Antibody Fv design against a TusA family sulfurtransferase

The target was a sulfurtransferase of the TusA family, a group of small sulfur-carrier proteins. Its site was mostly helical, with a short stretch of loop, and combined a hydrophobic patch with acidic and basic side chains.

Target sequence: MIDDTLDCTGLMCPMPIVKLAKKMKEMESGKVLELVADDVGSKEDVPAWCNRTGNELVDQKEEGGKFIYYVKKK

Starting Fv: VH: QVQLQESGPGLVKPSETLSLTCAVSGHSISSRGDWGWIRQPPGRGLEWIGSIDDRGITNTNPSLKSRATISVDTSKNQFSLKLNSVTAADTAVYYCARMSPRGYGIPYWGQGTLVTVSS VL: DIQLTQSPSFLSASVGDRVTIICRASQGISVRLAWYQQKPGKAPKLLIYAAILEQSGVPSRFSGSGSGTEFTLTISSLQPEDFATYYCQQDYNGIWTFGQGTKVEIK

Folding the sequences together gives this model.
């Protein structure tokens, strides 16, 4: 289940990660955020950020030139 | 946990080559990552020398590009700096580090080693 | 090269004070800026990355703000262990540069 969505299309690294971090501060533990980005750098940055912070990247996919990440708040 | 340790001669004569090695433990250098060198003259600020990524591609401070060579030895899990034609201005504490480009900073530093350039 | 200029270069403050350090970039660098603390005889320690994000294990009294050309590091209530020199750093164009440093002395 997806509890919220964050649209970062049009933003270059590291702005998607900045917005991800701010949004995660608002979210309750165990909730899942859908993050949508179109900067290819996000493919490296989102997993690295999750690993650094202990939040879980539960899935990712690519659709229509976009990169979609599902991040679970620890 | 990633640990970095500098090694090399602490004294180098003018006009010779400064040569340092950084041993990496807790992480494979052949894995994805950027590895670099930063120096600090005594009582002065920090200067980035350069970096090398897991593919062997280097990026070097333009002010040092003609003299600095950074290389990697994956079999020893080490990376190295050679700085040619040193002068007293190259006296500094030299740090090896794991770099995180695109604004993520430098999360892991070695303890630093002082290299003095003197006759 | 993108130059980073810190202000002030030196400051003296009491325990409990709010301390503010400014870093100005010679051109826009988005949020590609980091802050470090360095104590004498030690390697720098990363405090803030991406201008505003706190590195793991950094006390909550440290915060960063700014984008573009002006950035601020704030220590909300200065502690005795915060005596150190602070540096900003950018890598916007792949060339890494540091500010000249701000030395913070505790009265």
């Amino acid at each position: 289940m997806i509890d919220d969505t964050l649209d970062c299309t049009g933003l270059m690294c590291p702005m998607p990660i900045v917005k991800l971090a701010k949004k995660m501060k608002e979210m309750e533990s165990g909730k899942v955020l859908e993050l949508v980005a179109d900067d290819v750098g996000s493919k490296e940055d989102v997993p690295a950020w999750c690993n650094r912070t202990g939040n879980e990247l539960v899935d990712q996919k690519e659709e229509g030139g976009k990169f979609i990440y599902y991040v679970k708040k620890k | 946990q990633v640990q970095l340790q500098e090694s090399g001669p602490g004294l180098v004569k003018p006009s010779e080559t400064l040569s340092l090695t950084c041993a990496v433990s807790g992480h494979s250098i052949s894995s994805r990552g950027d590895w670099g060198w930063i120096r600090q003259p005594p009582g002065r600020g920090l200067e980035w020398i350069g970096s090398i990524d897991d593919r062997g591609i280097t990026n070097t401070n333009p002010s040092l590009k003609s003299r600095a060579t950074i290389s990697v030895d994956t079999s020893k899990n080490q990376f190295s700096l050679k700085l040619n034609s040193v002068t007293a201005a190259d006296t500094a504490v030299y740090y090896c580090a794991r770099m995180s480009p695109r604004g993520y900073g430098i999360p892991y530093w070695g303890q630093g080693t002082l290299v003095t350039v003197s006759s | 090269d993108i130059q980073l200029t810190q202000s002030p270069s030196f400051l003296s403050a009491s325990v409990g004070d709010r301390v503010t350090i400014i870093c100005r970039a010679s051109q826009g660098i988005s949020v590609r800026l980091a802050w470090y603390q360095q104590k004498p005889g030690k390697a720098p320690k990363l405090l803030i990355y991406a201008a505003i994000l706190e590195q793991s294990g950094v006390p909550s009294r440290f915060s960063g703000s700014g984008s573009g050309t002006e950035f601020t590091l704030t220590i909300s209530s200065l502690q005795p262990e915060d005596f150190a020199t602070y540096y900003c750093q950018q890598d916007y164009n792949g060339i890494w540069t540091f500010g000249q440093g701000t030395k913070v002395e505790i009265k």

Numbering is sequential along each chain. Antibody residues are marked heavy or light, and all others belong to the target. All structures and binding outcomes here came from computation rather than measurement.

In the starting model, heavy R32 formed a salt bridge with target E44, while heavy R102 and heavy Y104 engaged D45. Target P14 was surrounded by heavy Y104, light V31, light R32 and light A50. Light I52 rested against target V18 and K22, and light Y49 against target R52. Each candidate was made from, and compared with, the best design so far, called the template.

1. For predicted binding to the target, light Y49R was harmful. The framework tyrosine had lain against target R52, and with arginine in its place the complex could not be modelled reliably. Putting a positive charge beside another, where an aromatic ring had been, was a plausible cause. The template was unchanged.

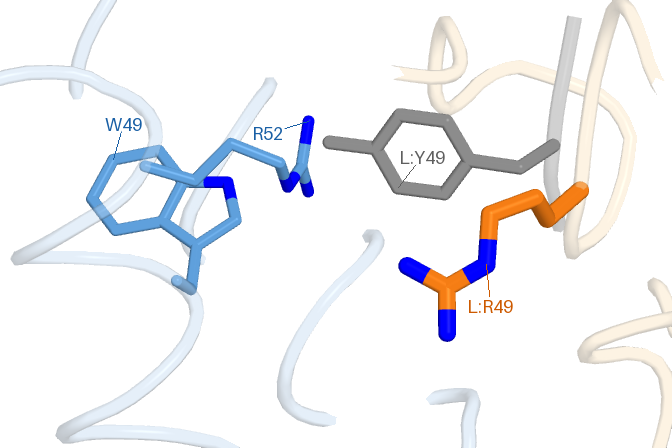
Light Y49R with target W49 and R52, showing the old side chain in gray, the new one in orange and target residues in blue. The close-ups each come from a single predicted structure, whose polar contacts are dashed; only those that persist from model to model count as bonds in the text.

2. Logged heavy R32G + light I52E. Predicted affinity for the target: improved. In CDR-H1, glycine gave up the salt bridge to E44 and made no lasting contact. In CDR-L2, glutamate still touched V18 and turned the isoleucine's packing against K22 into a salt bridge. Target R52 also gained hydrogen bonds from light Q55 and the backbone of heavy Y104. Pairing an acid with K22 made chemical sense, but neither replacement was tested alone, so the credit could not be divided. This candidate became the template.

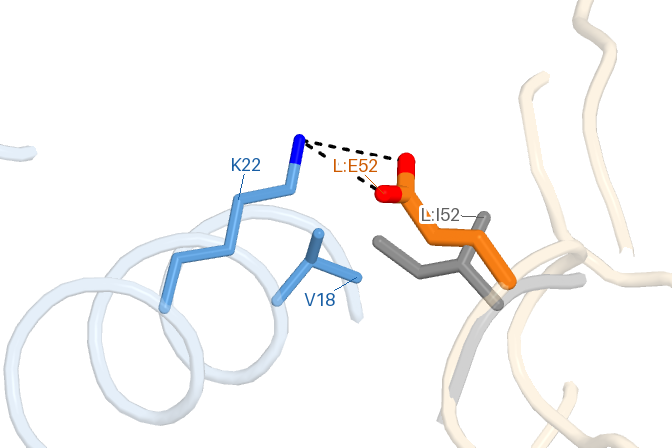
Light I52E with target V18 and K22.

3. Predicted affinity for the light L53K candidate went down sharply. The CDR-L2 leucine had covered I17, V18 and A21, a nonpolar patch on a target helix. The lysine version gave no trustworthy binding arrangement, so its contacts were unknown, but burying a charge on that patch would probably be costly. Leucine stayed.

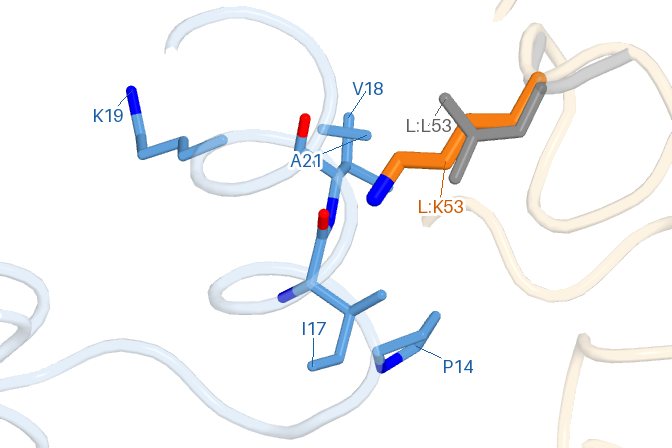
Light L53K, superimposed on the earlier design's pose, with target P14, I17, V18, K19 and A21.

4. Heavy P107V amounted to a roughly neutral replacement for modelled binding. Proline at this CDR-H3 position only grazed target R52, and valine did the same. Exchanging small nonpolar side chains at so marginal a contact apparently mattered little, and the template kept proline.

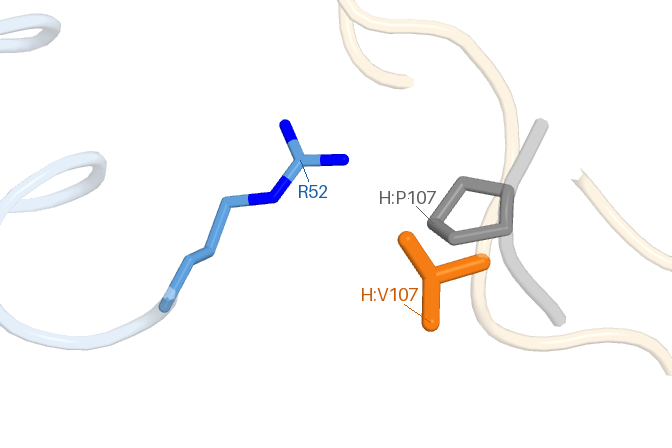
Heavy P107V beside target R52.

5. The computed interaction between the target and the light V31I candidate was essentially unaffected. Isoleucine in CDR-L1 preserved the valine's contacts with P14 and M15 and also reached V18. The position had room for the extra carbon, but the added contact brought no clear benefit, and the replacement was not adopted.

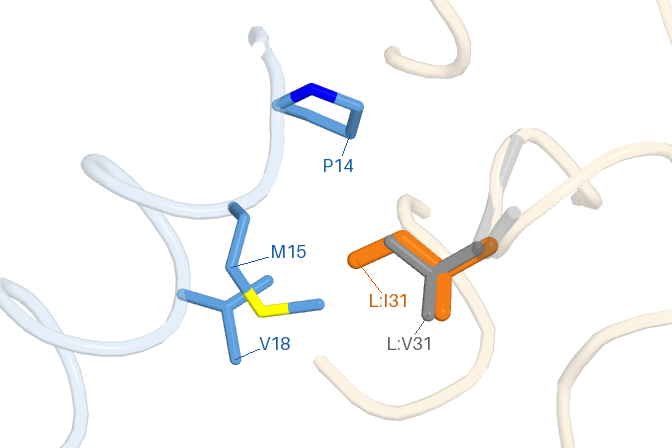
Light V31I with target P14, M15 and V18.

6. For predicted binding, heavy S100L was largely inconsequential. Serine and leucine alike made only glancing contact with target R52 from CDR-H3. The backbone hydrogen bond from heavy Y104 to that arginine disappeared without an evident penalty, which the contacts did not explain. Serine was retained.

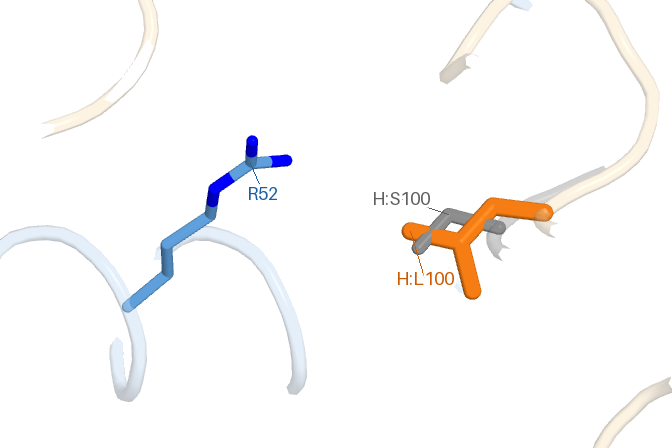
Heavy S100L beside target R52.

7. Logged light Y49D. Expected affinity for the target: much worse. The tyrosine's packing against target R52 gave way to a complex too uncertain to interpret. An acid might seem a natural partner for arginine, but both charges had now fared poorly here, suggesting that the shape and surface of tyrosine mattered more. The candidate was dropped.

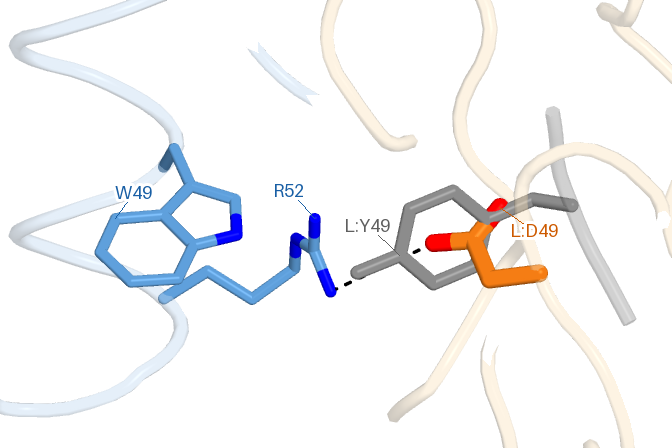
Light Y49D with target W49 and R52.

8. Predicted affinity for the light Q55E candidate went up. The CDR-L2 glutamine had hydrogen-bonded to target R52, and glutamate formed a salt bridge instead. Heavy P107 also settled against the same arginine. Glutamate has nearly the shape of glutamine, so it probably added a complementary charge where the geometry already fitted. This candidate became the template.

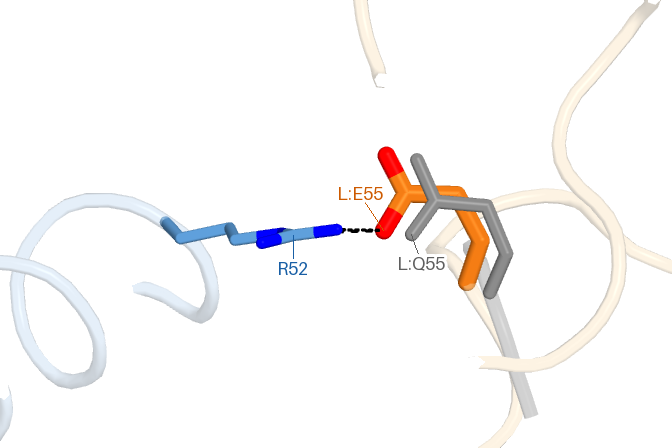
Light Q55E beside target R52.

9. Heavy P107W + light A50V was a downgrade to modelled binding. Tryptophan leaned on target R52 as proline had, and the CDR-L2 valine added V18 to the alanine's contact with P14. However, light R32 lost its packing against P14, and light Y49 lost its packing against target W49 and R52. The added bulk may have displaced useful neighbours, though which replacement was responsible remained open. Neither was kept.

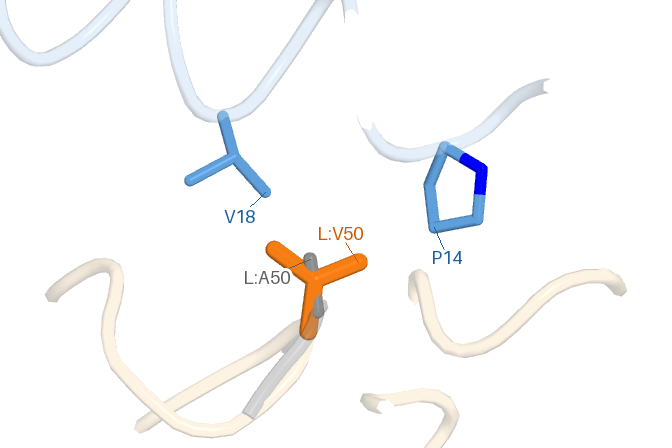
Light A50V with target P14 and V18.

10. The computed interaction between the target and the light V31I + light Y49L candidate suffered badly. Isoleucine again touched P14, M15 and V18. In the template, light Y49 hydrogen-bonded to target W49 and lay against both it and target R52, whereas leucine merely brushed the arginine. Target R52 also lost its contact with heavy P107 and its bond to the heavy Y104 backbone. Since light V31I alone had been neutral on an earlier template, removing the tyrosine was the likelier cause. The template stood.

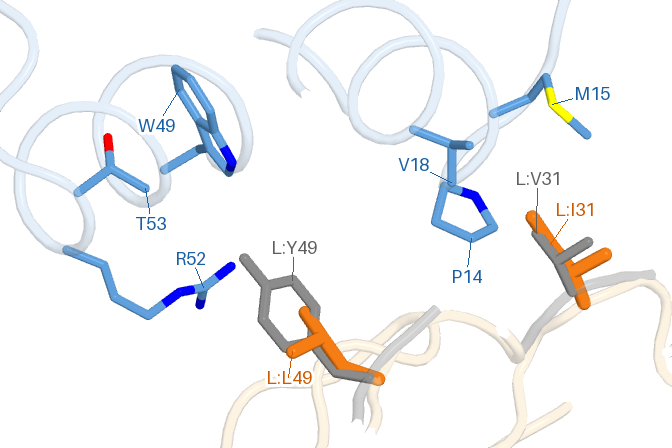
Light V31I + light Y49L with target P14, M15, V18, W49, R52 and T53.

11. For predicted binding, heavy Y104G + light Y49V was harmful. Heavy Y104 in CDR-H3 had contacted P14, I17 and D45, with hydrogen bonds to D45 and, through its backbone, to target R52. Neither the glycine nor the valine held a stable contact with the target. Heavy R102 gained packing against C13 and G41, but heavy P107 lost target R52, and light E54 lost its salt bridge to K25. Removing both rings probably left the interface underfilled, although their separate costs were unknown. Both tyrosines stayed in the template.

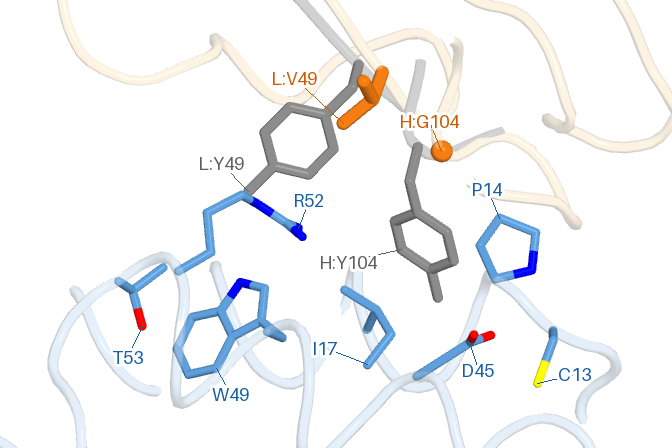
Heavy Y104G + light Y49V with target C13, P14, I17, D45, W49, R52 and T53.

12. Logged light V31I + light Y49W. Predicted affinity for the target: greatly worsened. Isoleucine touched P14 and M15, just as valine had. The new tryptophan reached target I17 and W49 but lacked the tyrosine's hydrogen bond and its contact with target R52. The salt bridge from light E54 to K25 was also lost. Given the earlier neutrality of light V31I, this suggested that an aromatic ring alone was not enough at light position 49. The candidate was set aside.

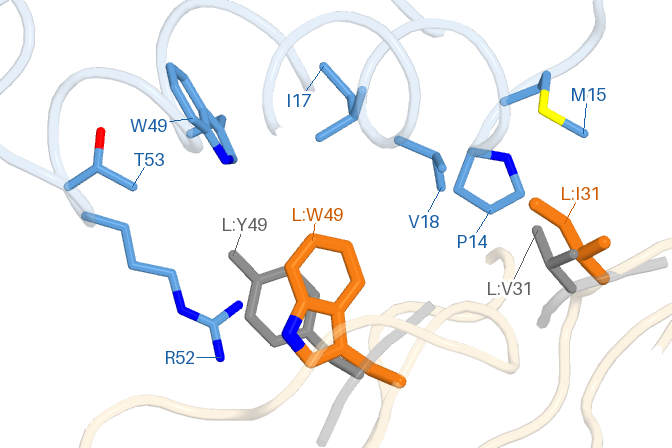
Light V31I + light Y49W with target P14, M15, I17, V18, W49, R52 and T53.

13. Predicted affinity for the heavy Y104L candidate went up substantially. Leucine gave up the hydrogen bond to D45 but kept the packing against P14, I17 and D45 and the backbone bond to target R52. Around it, heavy S100 gained a hydrogen bond to target R52, and heavy R102 came against C13 and G41. Light V31 lost M15, and light E52 lost V18. A smaller hydrophobic side chain may have let CDR-H3 seat more closely while still covering the surface that glycine had left bare. This candidate became the template.

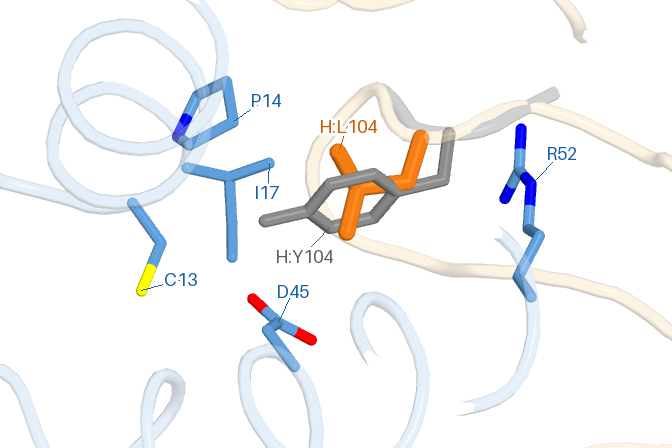
Heavy Y104L with target C13, P14, I17, D45 and R52.

14. Heavy R102M + heavy L104Y was a major downgrade to modelled binding. The CDR-H3 arginine had formed salt bridges with E44 and D45 while lying against C13, G41 and D45, and uncharged methionine kept only C13. The restored tyrosine regained its hydrogen bond to D45, but its backbone and heavy S100 both lost their bonds to target R52. Light E52 gained packing against V18 and K22, and heavy D34 no longer sat near the like-charged E44, yet these changes did not compensate. Undoing the previous gain was expected to be costly by itself, so the methionine's share was unclear. Neither replacement was carried forward.

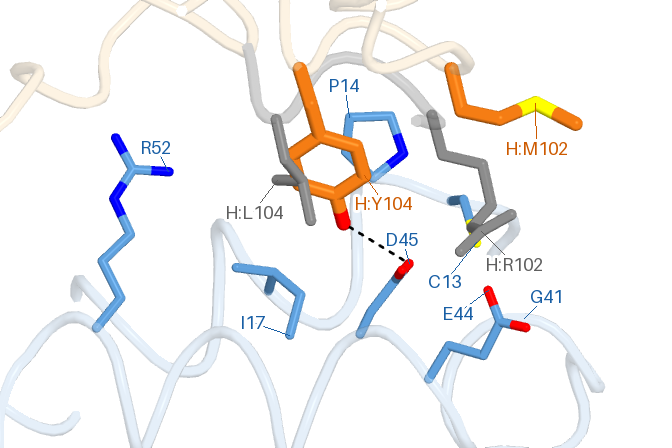
Heavy R102M + heavy L104Y with target C13, P14, I17, G41, E44, D45 and R52.

15. The computed interaction between the target and the heavy P101D candidate suffered severely. Proline had only skimmed D45, and aspartate found no consistent partner. Heavy S100 lost its hydrogen bond to target R52 and heavy L104 lost P14, although the close approach of heavy D34 to E44 was relieved. The rigid proline may have held CDR-H3 in shape, and a new acid near E44 and D45 may also have been repelled. Proline stayed.

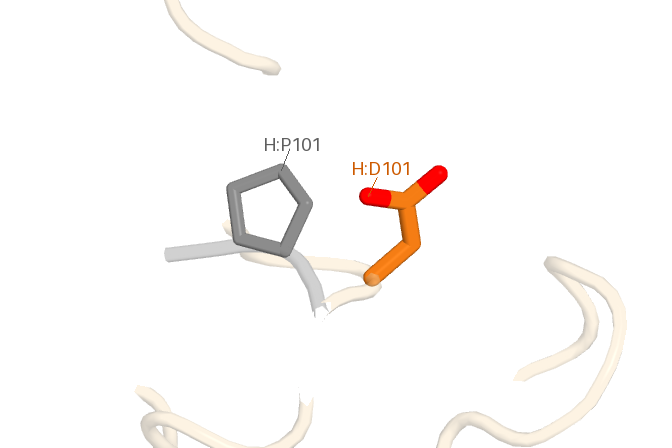
Heavy P101D, with no target residue near enough to be drawn.

16. For predicted binding, heavy R102K was harmful. Lysine preserved the positive charge but touched only C13, losing the salt bridges to E44 and D45 and the packing against G41 and D45. Arginine's longer reach and broad guanidinium group probably let it span the neighbouring acids in a way that lysine could not. The template kept arginine.

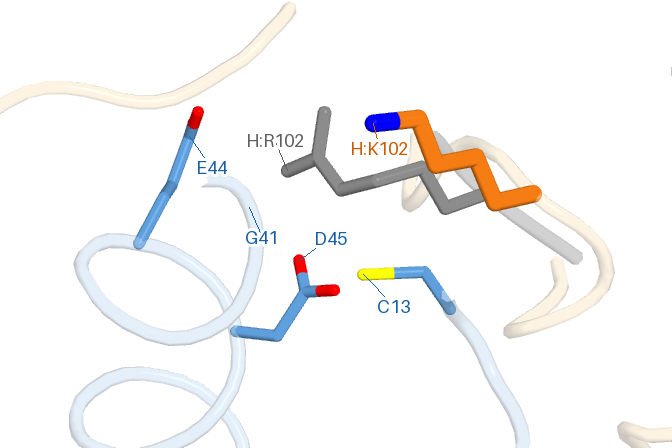
Heavy R102K with target C13, G41, E44 and D45.

The best design overall was candidate 13, which carried heavy R32G + heavy Y104L + light I52E + light Q55E. Its predicted binding was far better than that of the starting Fv, and its interface was modelled with confidence.

Final Fv: VH: QVQLQESGPGLVKPSETLSLTCAVSGHSISSGGDWGWIRQPPGRGLEWIGSIDDRGITNTNPSLKSRATISVDTSKNQFSLKLNSVTAADTAVYYCARMSPRGLGIPYWGQGTLVTVSS VL: DIQLTQSPSFLSASVGDRVTIICRASQGISVRLAWYQQKPGKAPKLLIYAAELEESGVPSRFSGSGSGTEFTLTISSLQPEDFATYYCQQDYNGIWTFGQGTKVEIK

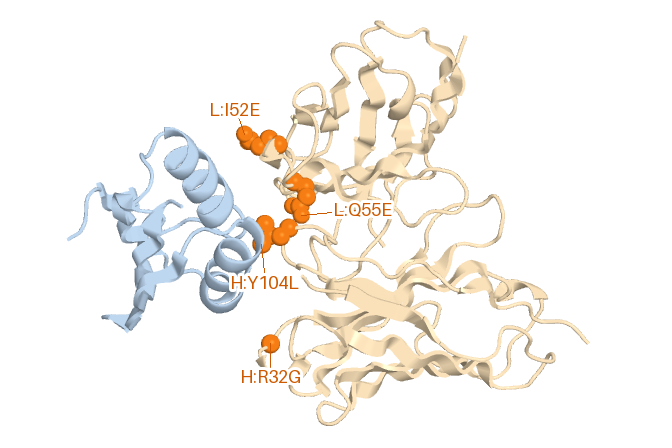
The whole final complex, with the target in pale blue, the antibody in pale orange and the side chains that differ from the start as orange spheres.

The predictions favored compact nonpolar side chains over the target's hydrophobic patch. Heavy L104 covered P14 and I17, where it outperformed tyrosine, and light L53 covered I17, V18 and A21. Light V31, light R32 and light A50 enclosed P14, with light R32 also bonding to the C13 backbone. Around this patch, the predictions favored complementary charges: glutamates at light positions 52, 54 and 55 facing target K22, K25 and R52, and arginine at heavy position 102 facing E44 and D45. They also preferred tyrosine at light position 49, against target W49 and R52, and proline at heavy position 101, probably for the shape of the loop.

The predictions disfavored lysine at light position 53 or heavy position 102, aspartate at heavy position 101, and every candidate that replaced light Y49. Extra bulk offered no predicted benefit at light position 31 or heavy position 100, and it was detrimental when added at heavy position 107 and light position 50 together.